The target is a Vibrio protein containing a cold-shock domain. Its binding site is a strand surface with exposed aromatic side chains, bordered by loops.

Target sequence: MHRLKAQVTWFNQDKRFGFAVPDIVAVDVLINLNLLNTPELVLEVGDRVYVEFQQKDGAFYATNVIPL

Starting nanobody: EVQLVESGGGLVQPGGSLTLSCAASGFDFDDDILAWYRQAPGKKRELVAAIGSDGDEYYMDSVKGRFTISRDNAKNSVYLQMNSLRAEDTAVYYCARFILDSEGAASWGQGTLVTVSS

The predicted pose of the binder on its target:
Amino acid sequence: MHRLKAQVTWFNQDKRFGFAVPDIVAVDVLINLNLLNTPELVLEVGDRVYVEFQQKDGAFYATNVIPL
Amino acid sequence: EVQLVESGGGLVQPGGSLTLSCAASGFDFDDDILAWYRQAPGKKRELVAAIGSDGDEYYMDSVKGRFTISRDNAKNSVYLQMNSLRAEDTAVYYCARFILDSEGAASWGQGTLVTVSS
């Protein structure tokens, strides 16, 4: 499991769900903050984060998000 | 039972237009994030566009200004209007639904082929 720098490309505040794209890997990482149990974390488009993720059923899901 | 069925794919010339449709049954669209993905031969499936229940829209950079995602909750349908099509848009397009209160499960349709060729 690798921690990569990424940029948030879309984020829906009401659903606390969005996407980030790592700098060195051209994949869309799905971020569901409710599943990450991070009630204090707020993200916006353009935010820089560290992201850890897993591939599941043809999509990439964040397992950890750390704001930079 | 939850079903997603894509339609509207076909052969189209560069610069042309095509509308993809995805009909869903067995779930309440009001809460779901809906998306279109595409997969060209030998490539990973990539996110093309997404739309939230509040109508907030996302597009990958290469399709911005050319593609429009929309949803019609009365018809349980999501659409992708594709204009100014290019050869690199050739792919199988998949409709996807993300269940926000589960372990990130995605529901996928069977796919519809779009071929952009002169």
């Amino acid at each position: 499991m690798h921690r990569l720098k990424a940029q948030v490309t879309w984020f829906n505040q009401d659903k606390r769900f969005g996407f980030a794209v790592p700098d060195i890997v051209a994949v869309d990482v799905l971020i569901n903050l409710n599943l990450l149990n991070t009630p204090e974390l707020v993200l916006e488009v353009g935010d820089r984060v560290y992201v850890e993720f897993q591939q599941k059923d043809g999509a990439f899901y964040a397992t950890n998000v750390i704001p930079l | 039972e939850v079903q997603l069925v894509e339609s509207g794919g076909g052969l189209v010339q560069p610069g042309g237009s095509l509308t993809l449709s995805c009909a869903a049954s067995g779930f309440d669209f009001d809460d779901d994030i809906l998306a279109w993905y595409r997969q060209a031969p030998g490539k990973k499936r990539e996110l093309v566009a997404a739309i939230g229940s509040d109508g907030d829209e996302y597009y990958m950079d290469s399709v911005k200004g050319r593609f429009t995602i929309s949803r019609d909750n009365a018809k349980n349908s999501v659409y992708l209007q594709m204009n100014s099509l290019r050869a690199e848009d050739t792919a199988v397009y998949y409709c996807a639904r993300f269940i926000l209160d589960s372990e990130g499960a995605a529901s996928w349709g069977q796919g519809t082929l779009v071929t952009v060729s002169s």

All structures and binding outcomes here are computed predictions, not measurements. Numbering is sequential along each chain, without an antibody scheme. Mutations are always in the binder, and each candidate is built from and compared with the reference, the best design so far.

Binder Y58 contacts target T9, W10 and F19; in CDR3, F98 contacts target F17 and L30, I99 has no steady partner, and G104's backbone hydrogen-bonds to target Y61. After Y58M, F98L, I99S and G104L, is the binder predicted to attach better?

Result: Yes, and this becomes the reference. L104 keeps the bond and adds packing on target Y61, L98 meets target F19 and L30, and M58 retains target W10. Better hydrophobic fit may outweigh binder D31's lost salt bridge.

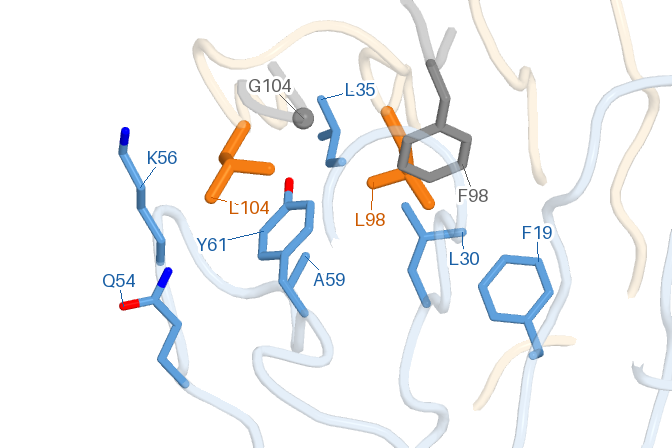
F98L and G104L near target F19, L30 and Y61, with old side chains gray, new ones orange and target residues blue. Only one of the repeated predictions is pictured each time, with dashes for its possible hydrogen bonds; the text goes by what most predictions agree on, which may be fewer bonds.

Binder L100 rests on target F17, its backbone bonded to target N32, while L104 covers target Y61. Is the L100I, L104V candidate predicted to bind more tightly?

Result: No, far more weakly, with no reliable placement. Branching nearer the backbone may fit poorly.

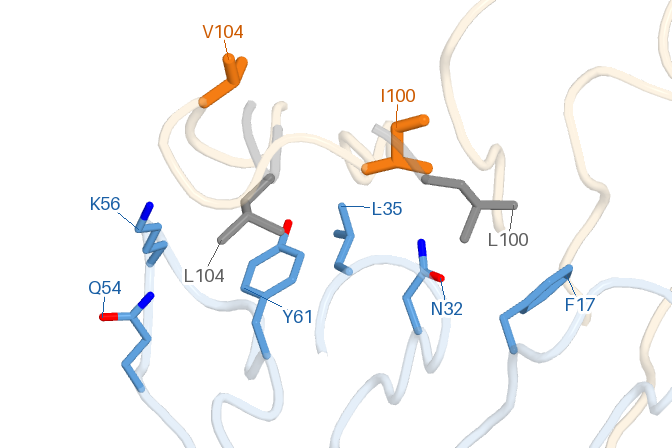
L100I and L104V near target F17, N32 and Y61.

Binder L98 and L100 together cover target F17, F19 and L30. With L98E and L100W, is predicted binding stronger or weaker?

Result: Much weaker, and the complex is uncertain. Burying a charge against hydrophobic residues is probably costly, and tryptophan may be too large.

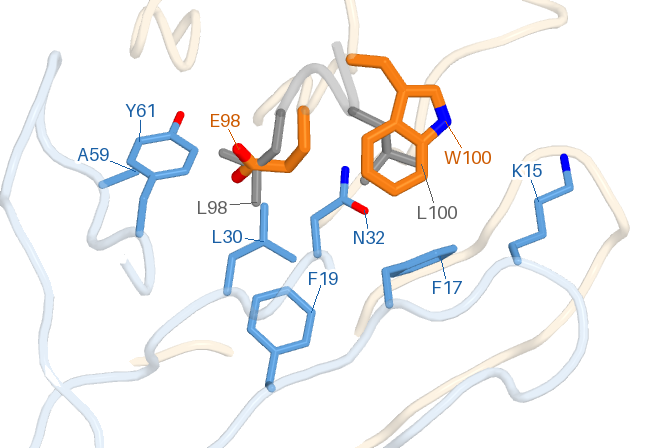
L98E and L100W overlaid on the earlier pose, near target F17, F19 and L30.

Binder L98 contacts target F19 and L30, D101 grazes target L35, and E103 has a backbone bond with target K56. Do L98Y, D101G and E103D improve or worsen modelled binding?

Result: They worsen it greatly. Y98 trades target F19 for A59, and the backbone bonds to target K56 and N32 disappear. The larger ring may displace the loop.

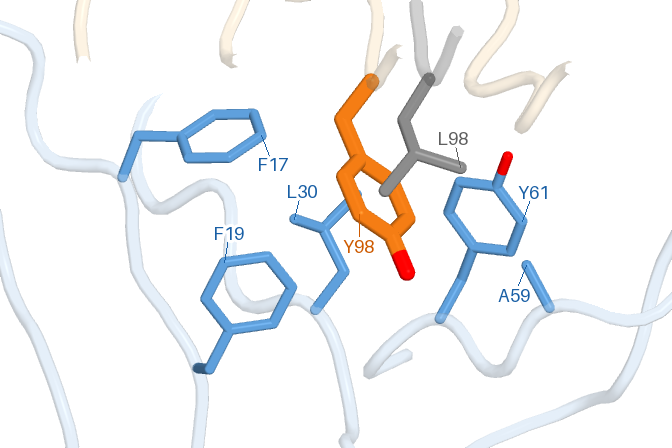
L98Y near target F19, L30 and A59.

Binder D30 brushes target K15, and L104 lies against target Y61. Are D30E and L104D expected to weaken binding?

Result: Yes, severely. Neither new residue holds a steady contact; aspartate probably cannot replace leucine's nonpolar surface against the ring.

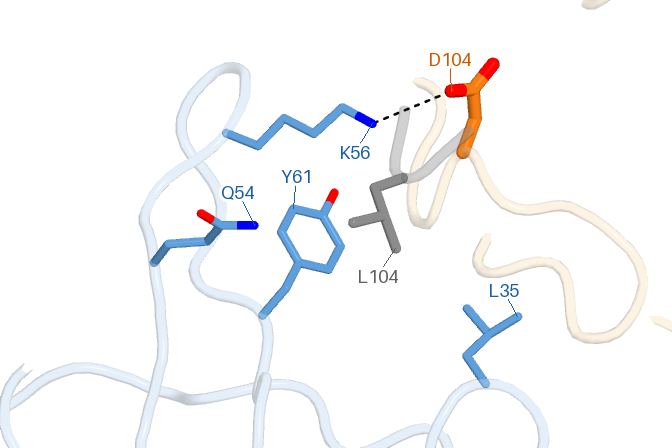
L104D near target K56 and Y61.

In CDR1, I33 touches target F17 and L30; in CDR2, D56 touches target W10 and hydrogen-bonds to target N12. What is the predicted outcome of I33L and D56Y?

Result: An improvement, carried forward as the reference. L33 contacts target F17 and F19, and Y56 target W10 and N12. Fuller coverage of the aromatics may offset lost hydrogen bonding to N12.

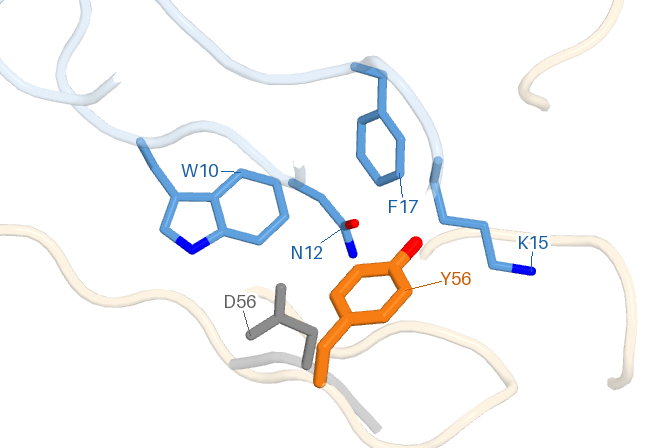
D56Y near target W10 and N12.

Binder A105 and A106 skim target D57 and Y61. After A105Y and A106Q, is the binder predicted to attach better?

Result: No, far less well. No dependable pose emerges, so contacts cannot explain the loss.

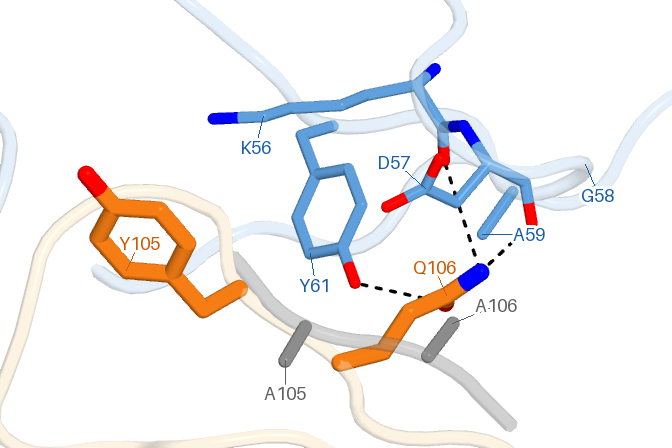
A105Y and A106Q near target D57, A59 and Y61.

Binder Y56 contacts target W10 and N12, while L100 engages target F17, L30 and N32. Does the Y56F, L100W candidate bind more tightly in the prediction?

Result: No, much more weakly, without a settled pose. The recurring tryptophan is suspect, although losing tyrosine's hydroxyl could contribute.

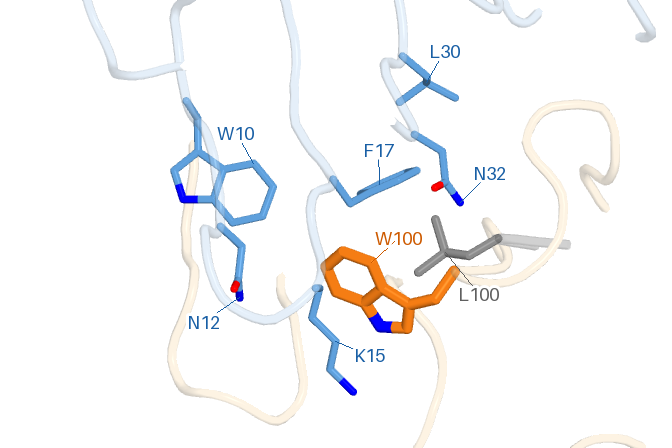
L100W near target F17, L30 and N32.

Binder L100 holds those same contacts, and D101 lightly touches target L35. With L100Y and D101N, is computed binding stronger or weaker?

Result: Far weaker, with placement unresolved. An aromatic ring may not fit leucine's space.

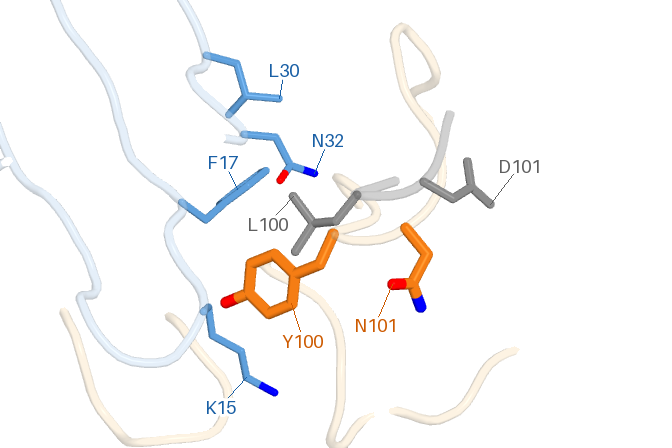
L100Y and D101N near target F17 and N32.

Binder S102 grazes target L35, while L100 spans target F17 and L30. Do L100I and S102V improve or worsen predicted binding?

Result: They worsen it sharply. I100 keeps target F17 and N32 but loses L30, V102 adds nothing, and binder E103 loses its bond to target K56. Shape seems to matter even between isomers.

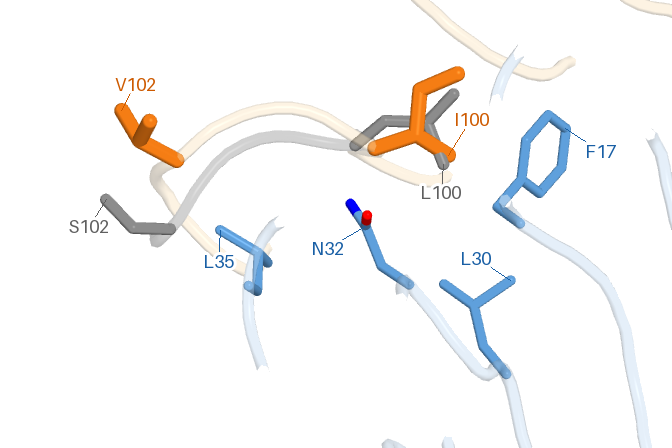
L100I and S102V near target F17, L30 and L35.

Binder D54 forms a salt bridge with target K15, while Y56, L100 and L104 cover target W10, F17 and Y61 respectively. Are D54E, Y56F, L100V and L104T expected to weaken binding?

Result: Yes, greatly, leaving no trustworthy pose. Shortening both leucines plausibly removes important packing.

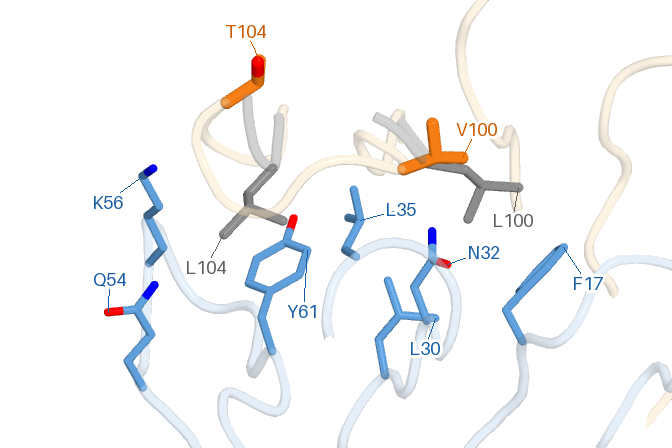
L100V and L104T near target F17, L30 and Y61.

Binder L98 sits on target F19, while D101 and S102 brush target L35. What is the modelled outcome of L98D, D101N and S102P?

Result: A large reduction, with the complex poorly defined. A carboxylate facing the hydrophobic patch is again a likely cause.

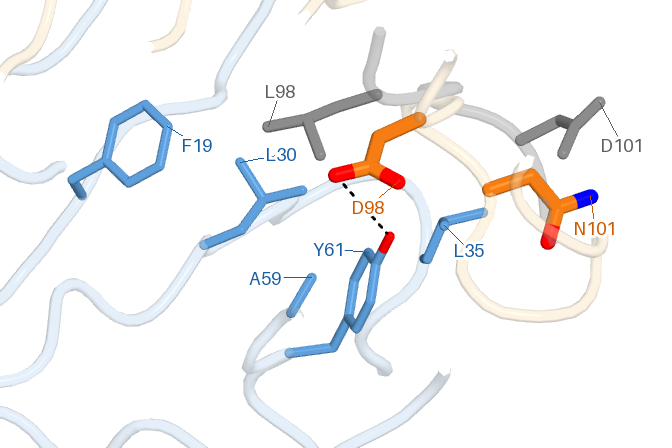
L98D and D101N near target F19, L30 and L35.

Binder D101 and S102 only skim target L35, as A105 does target D57 and Y61. After D101G, S102P and A105F, is the binder predicted to attach better?

Result: Yes, and this becomes the reference. Binder F105 and S99 gain backbone bonds with target Y61, while E103 and L104 lose their backbone bonds. G101 and P102 still hardly touch the target, so they may act by reshaping the loop.

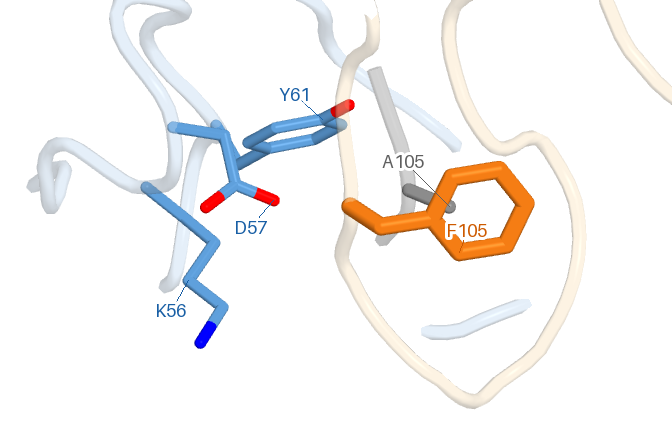
A105F near target D57 and Y61.

Binder D54 pairs with target K15, L100 engages target F17, L30 and N32, and G101 and P102 graze target L35. Is the D54R, L100T, G101I, P102W candidate predicted to bind more tightly?

Result: No, far more weakly, and it cannot be placed reliably. Charge repulsion, lost leucine packing and an altered loop could all contribute.

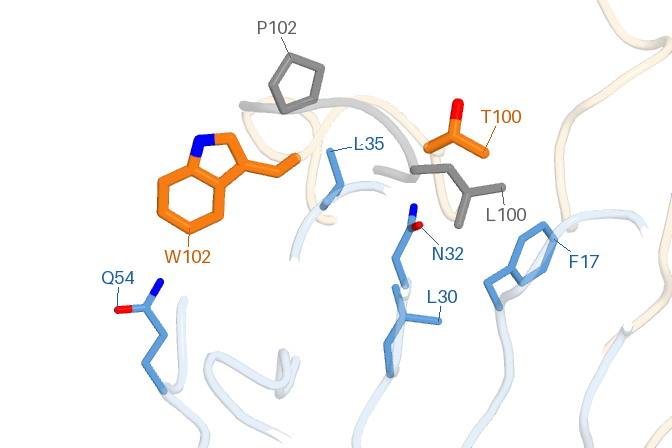
L100T and P102W near target F17, L30 and L35.

Binder L33 contacts target F17 and F19, M58 target W10, and L104 target Y61. With L33M, M58W and L104Q, is predicted binding stronger or weaker?

Result: Much weaker, although all three keep their partners and add others. Losses elsewhere, including the salt bridge to target K15 and binder Y56's packing on target F17, may outweigh those gains.

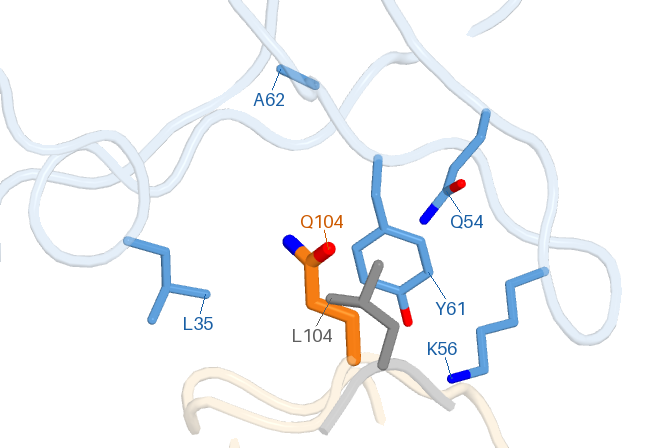
L104Q near target L35, K56 and Y61.

Binder Y56 now covers target W10, K15 and F17, E57 brushes target W10, and L104 meets target Y61. Do Y56D, E57A and L104G improve or worsen computed binding?

Result: They worsen it. D56 hydrogen-bonds to target N12 and G104 to target K56, but both positions lose their packing, for which polar contacts apparently do not compensate.

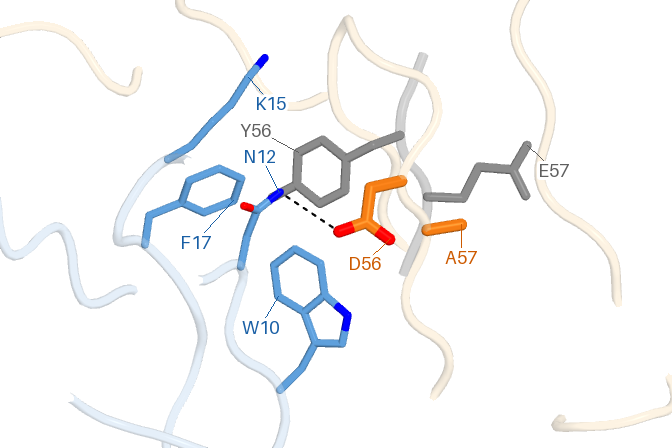
Y56D and E57A near target W10, N12 and K15.

Binder M58 touches target W10, while L104's side chain and F105's backbone hold target Y61. Are M58Y, L104G and F105S expected to weaken binding?

Result: Yes, considerably. Y58 retains target W10, and G104 and S105 make backbone bonds with target Y61. Losing leucine's packing there, along with the salt bridge to target K15, may explain the drop.

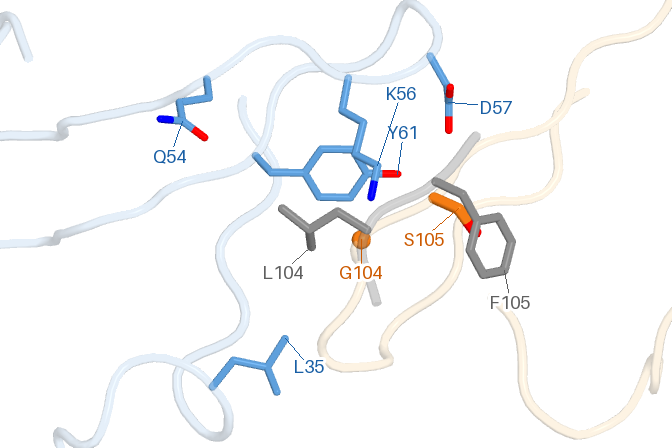
L104G and F105S near target K56 and Y61.

Binder D54, Y56 and M58 together engage target W10, K15 and F17, and F105 bonds to target Y61. What is the predicted outcome of D54W, Y56T, M58L and F105M?

Result: A reduction. L58 and M105 preserve their contacts, and W54 lies against target K15 and F17, but T56 merely grazes target N12. The missing salt bridge and tyrosine packing are plausible causes.

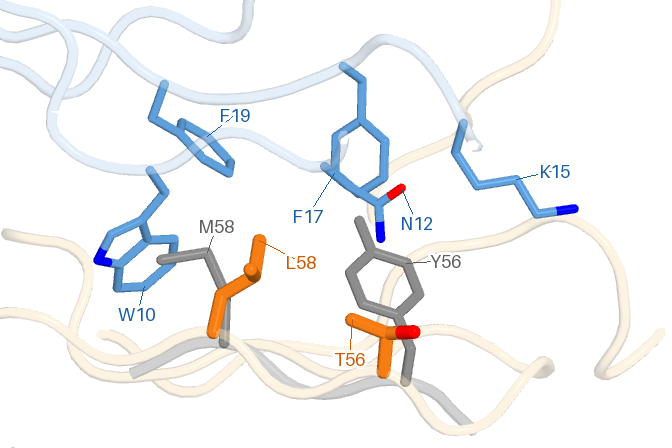
Y56T and M58L near target W10, N12 and F17.

Binder D54 pairs with target K15, L98 contacts target F19 and L30, L104 target Y61, and A106 target D57. After D54A, L98E, L104I and A106L, is the binder predicted to attach better?

Result: No, far less well, and no credible pose forms. An acid at binder position 98 is again suspect, though its effect is not isolated.

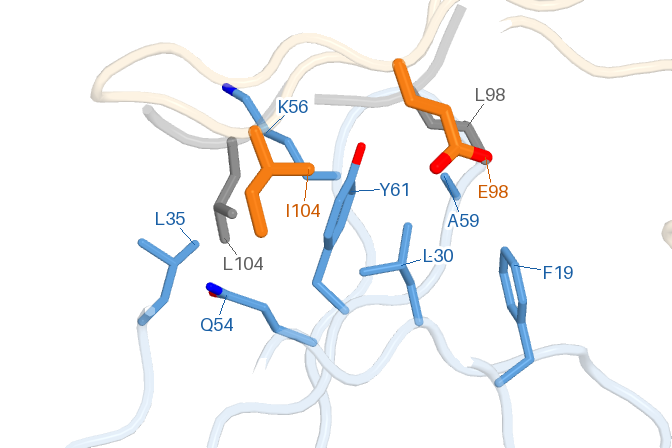
L98E and L104I overlaid on the earlier pose, near target F19, L30 and Y61.

The best design carries I33L, D56Y, Y58M, F98L, I99S, D101G, S102P, G104L and A105F. It has a confidently modelled interface and is predicted to bind far better than the starting nanobody.

Final sequence: EVQLVESGGGLVQPGGSLTLSCAASGFDFDDDLLAWYRQAPGKKRELVAAIGSDGYEMYMDSVKGRFTISRDNAKNSVYLQMNSLRAEDTAVYYCARLSLGPELFASWGQGTLVTVSS

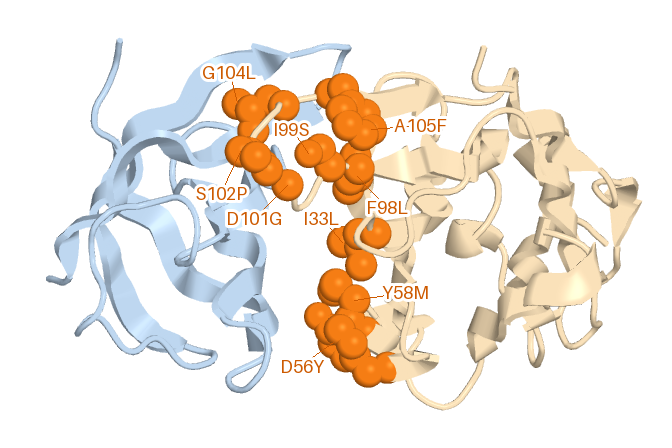
The final complex, with the target pale blue, the binder pale orange and side chains that differ from the start as orange spheres.

The predictions favor closely fitted hydrophobic cover for the target's aromatics. Binder leucines at 33, 98 and 100 share target F17, F19 and L30, and a leucine at 104 covers target Y61. In CDR2, they favor tyrosine at 56 and methionine at 58 against target W10, with aspartate at 54 pairing with target K15. Backbone bonds secure CDR3 to target N32, D57 and Y61, perhaps helped by the glycine and proline at 101 and 102. Framework R45, L47 and W108 complete the interface.

The predictions argue against acids or tyrosine at binder position 98, aromatic or beta-branched residues at 100, glycine, polar or beta-branched residues at 104, and small polar residues at 56. Because every candidate combines mutations, these preferences are inferences, but together they suggest preserving leucine's shape and its packing before adding hydrogen bonds.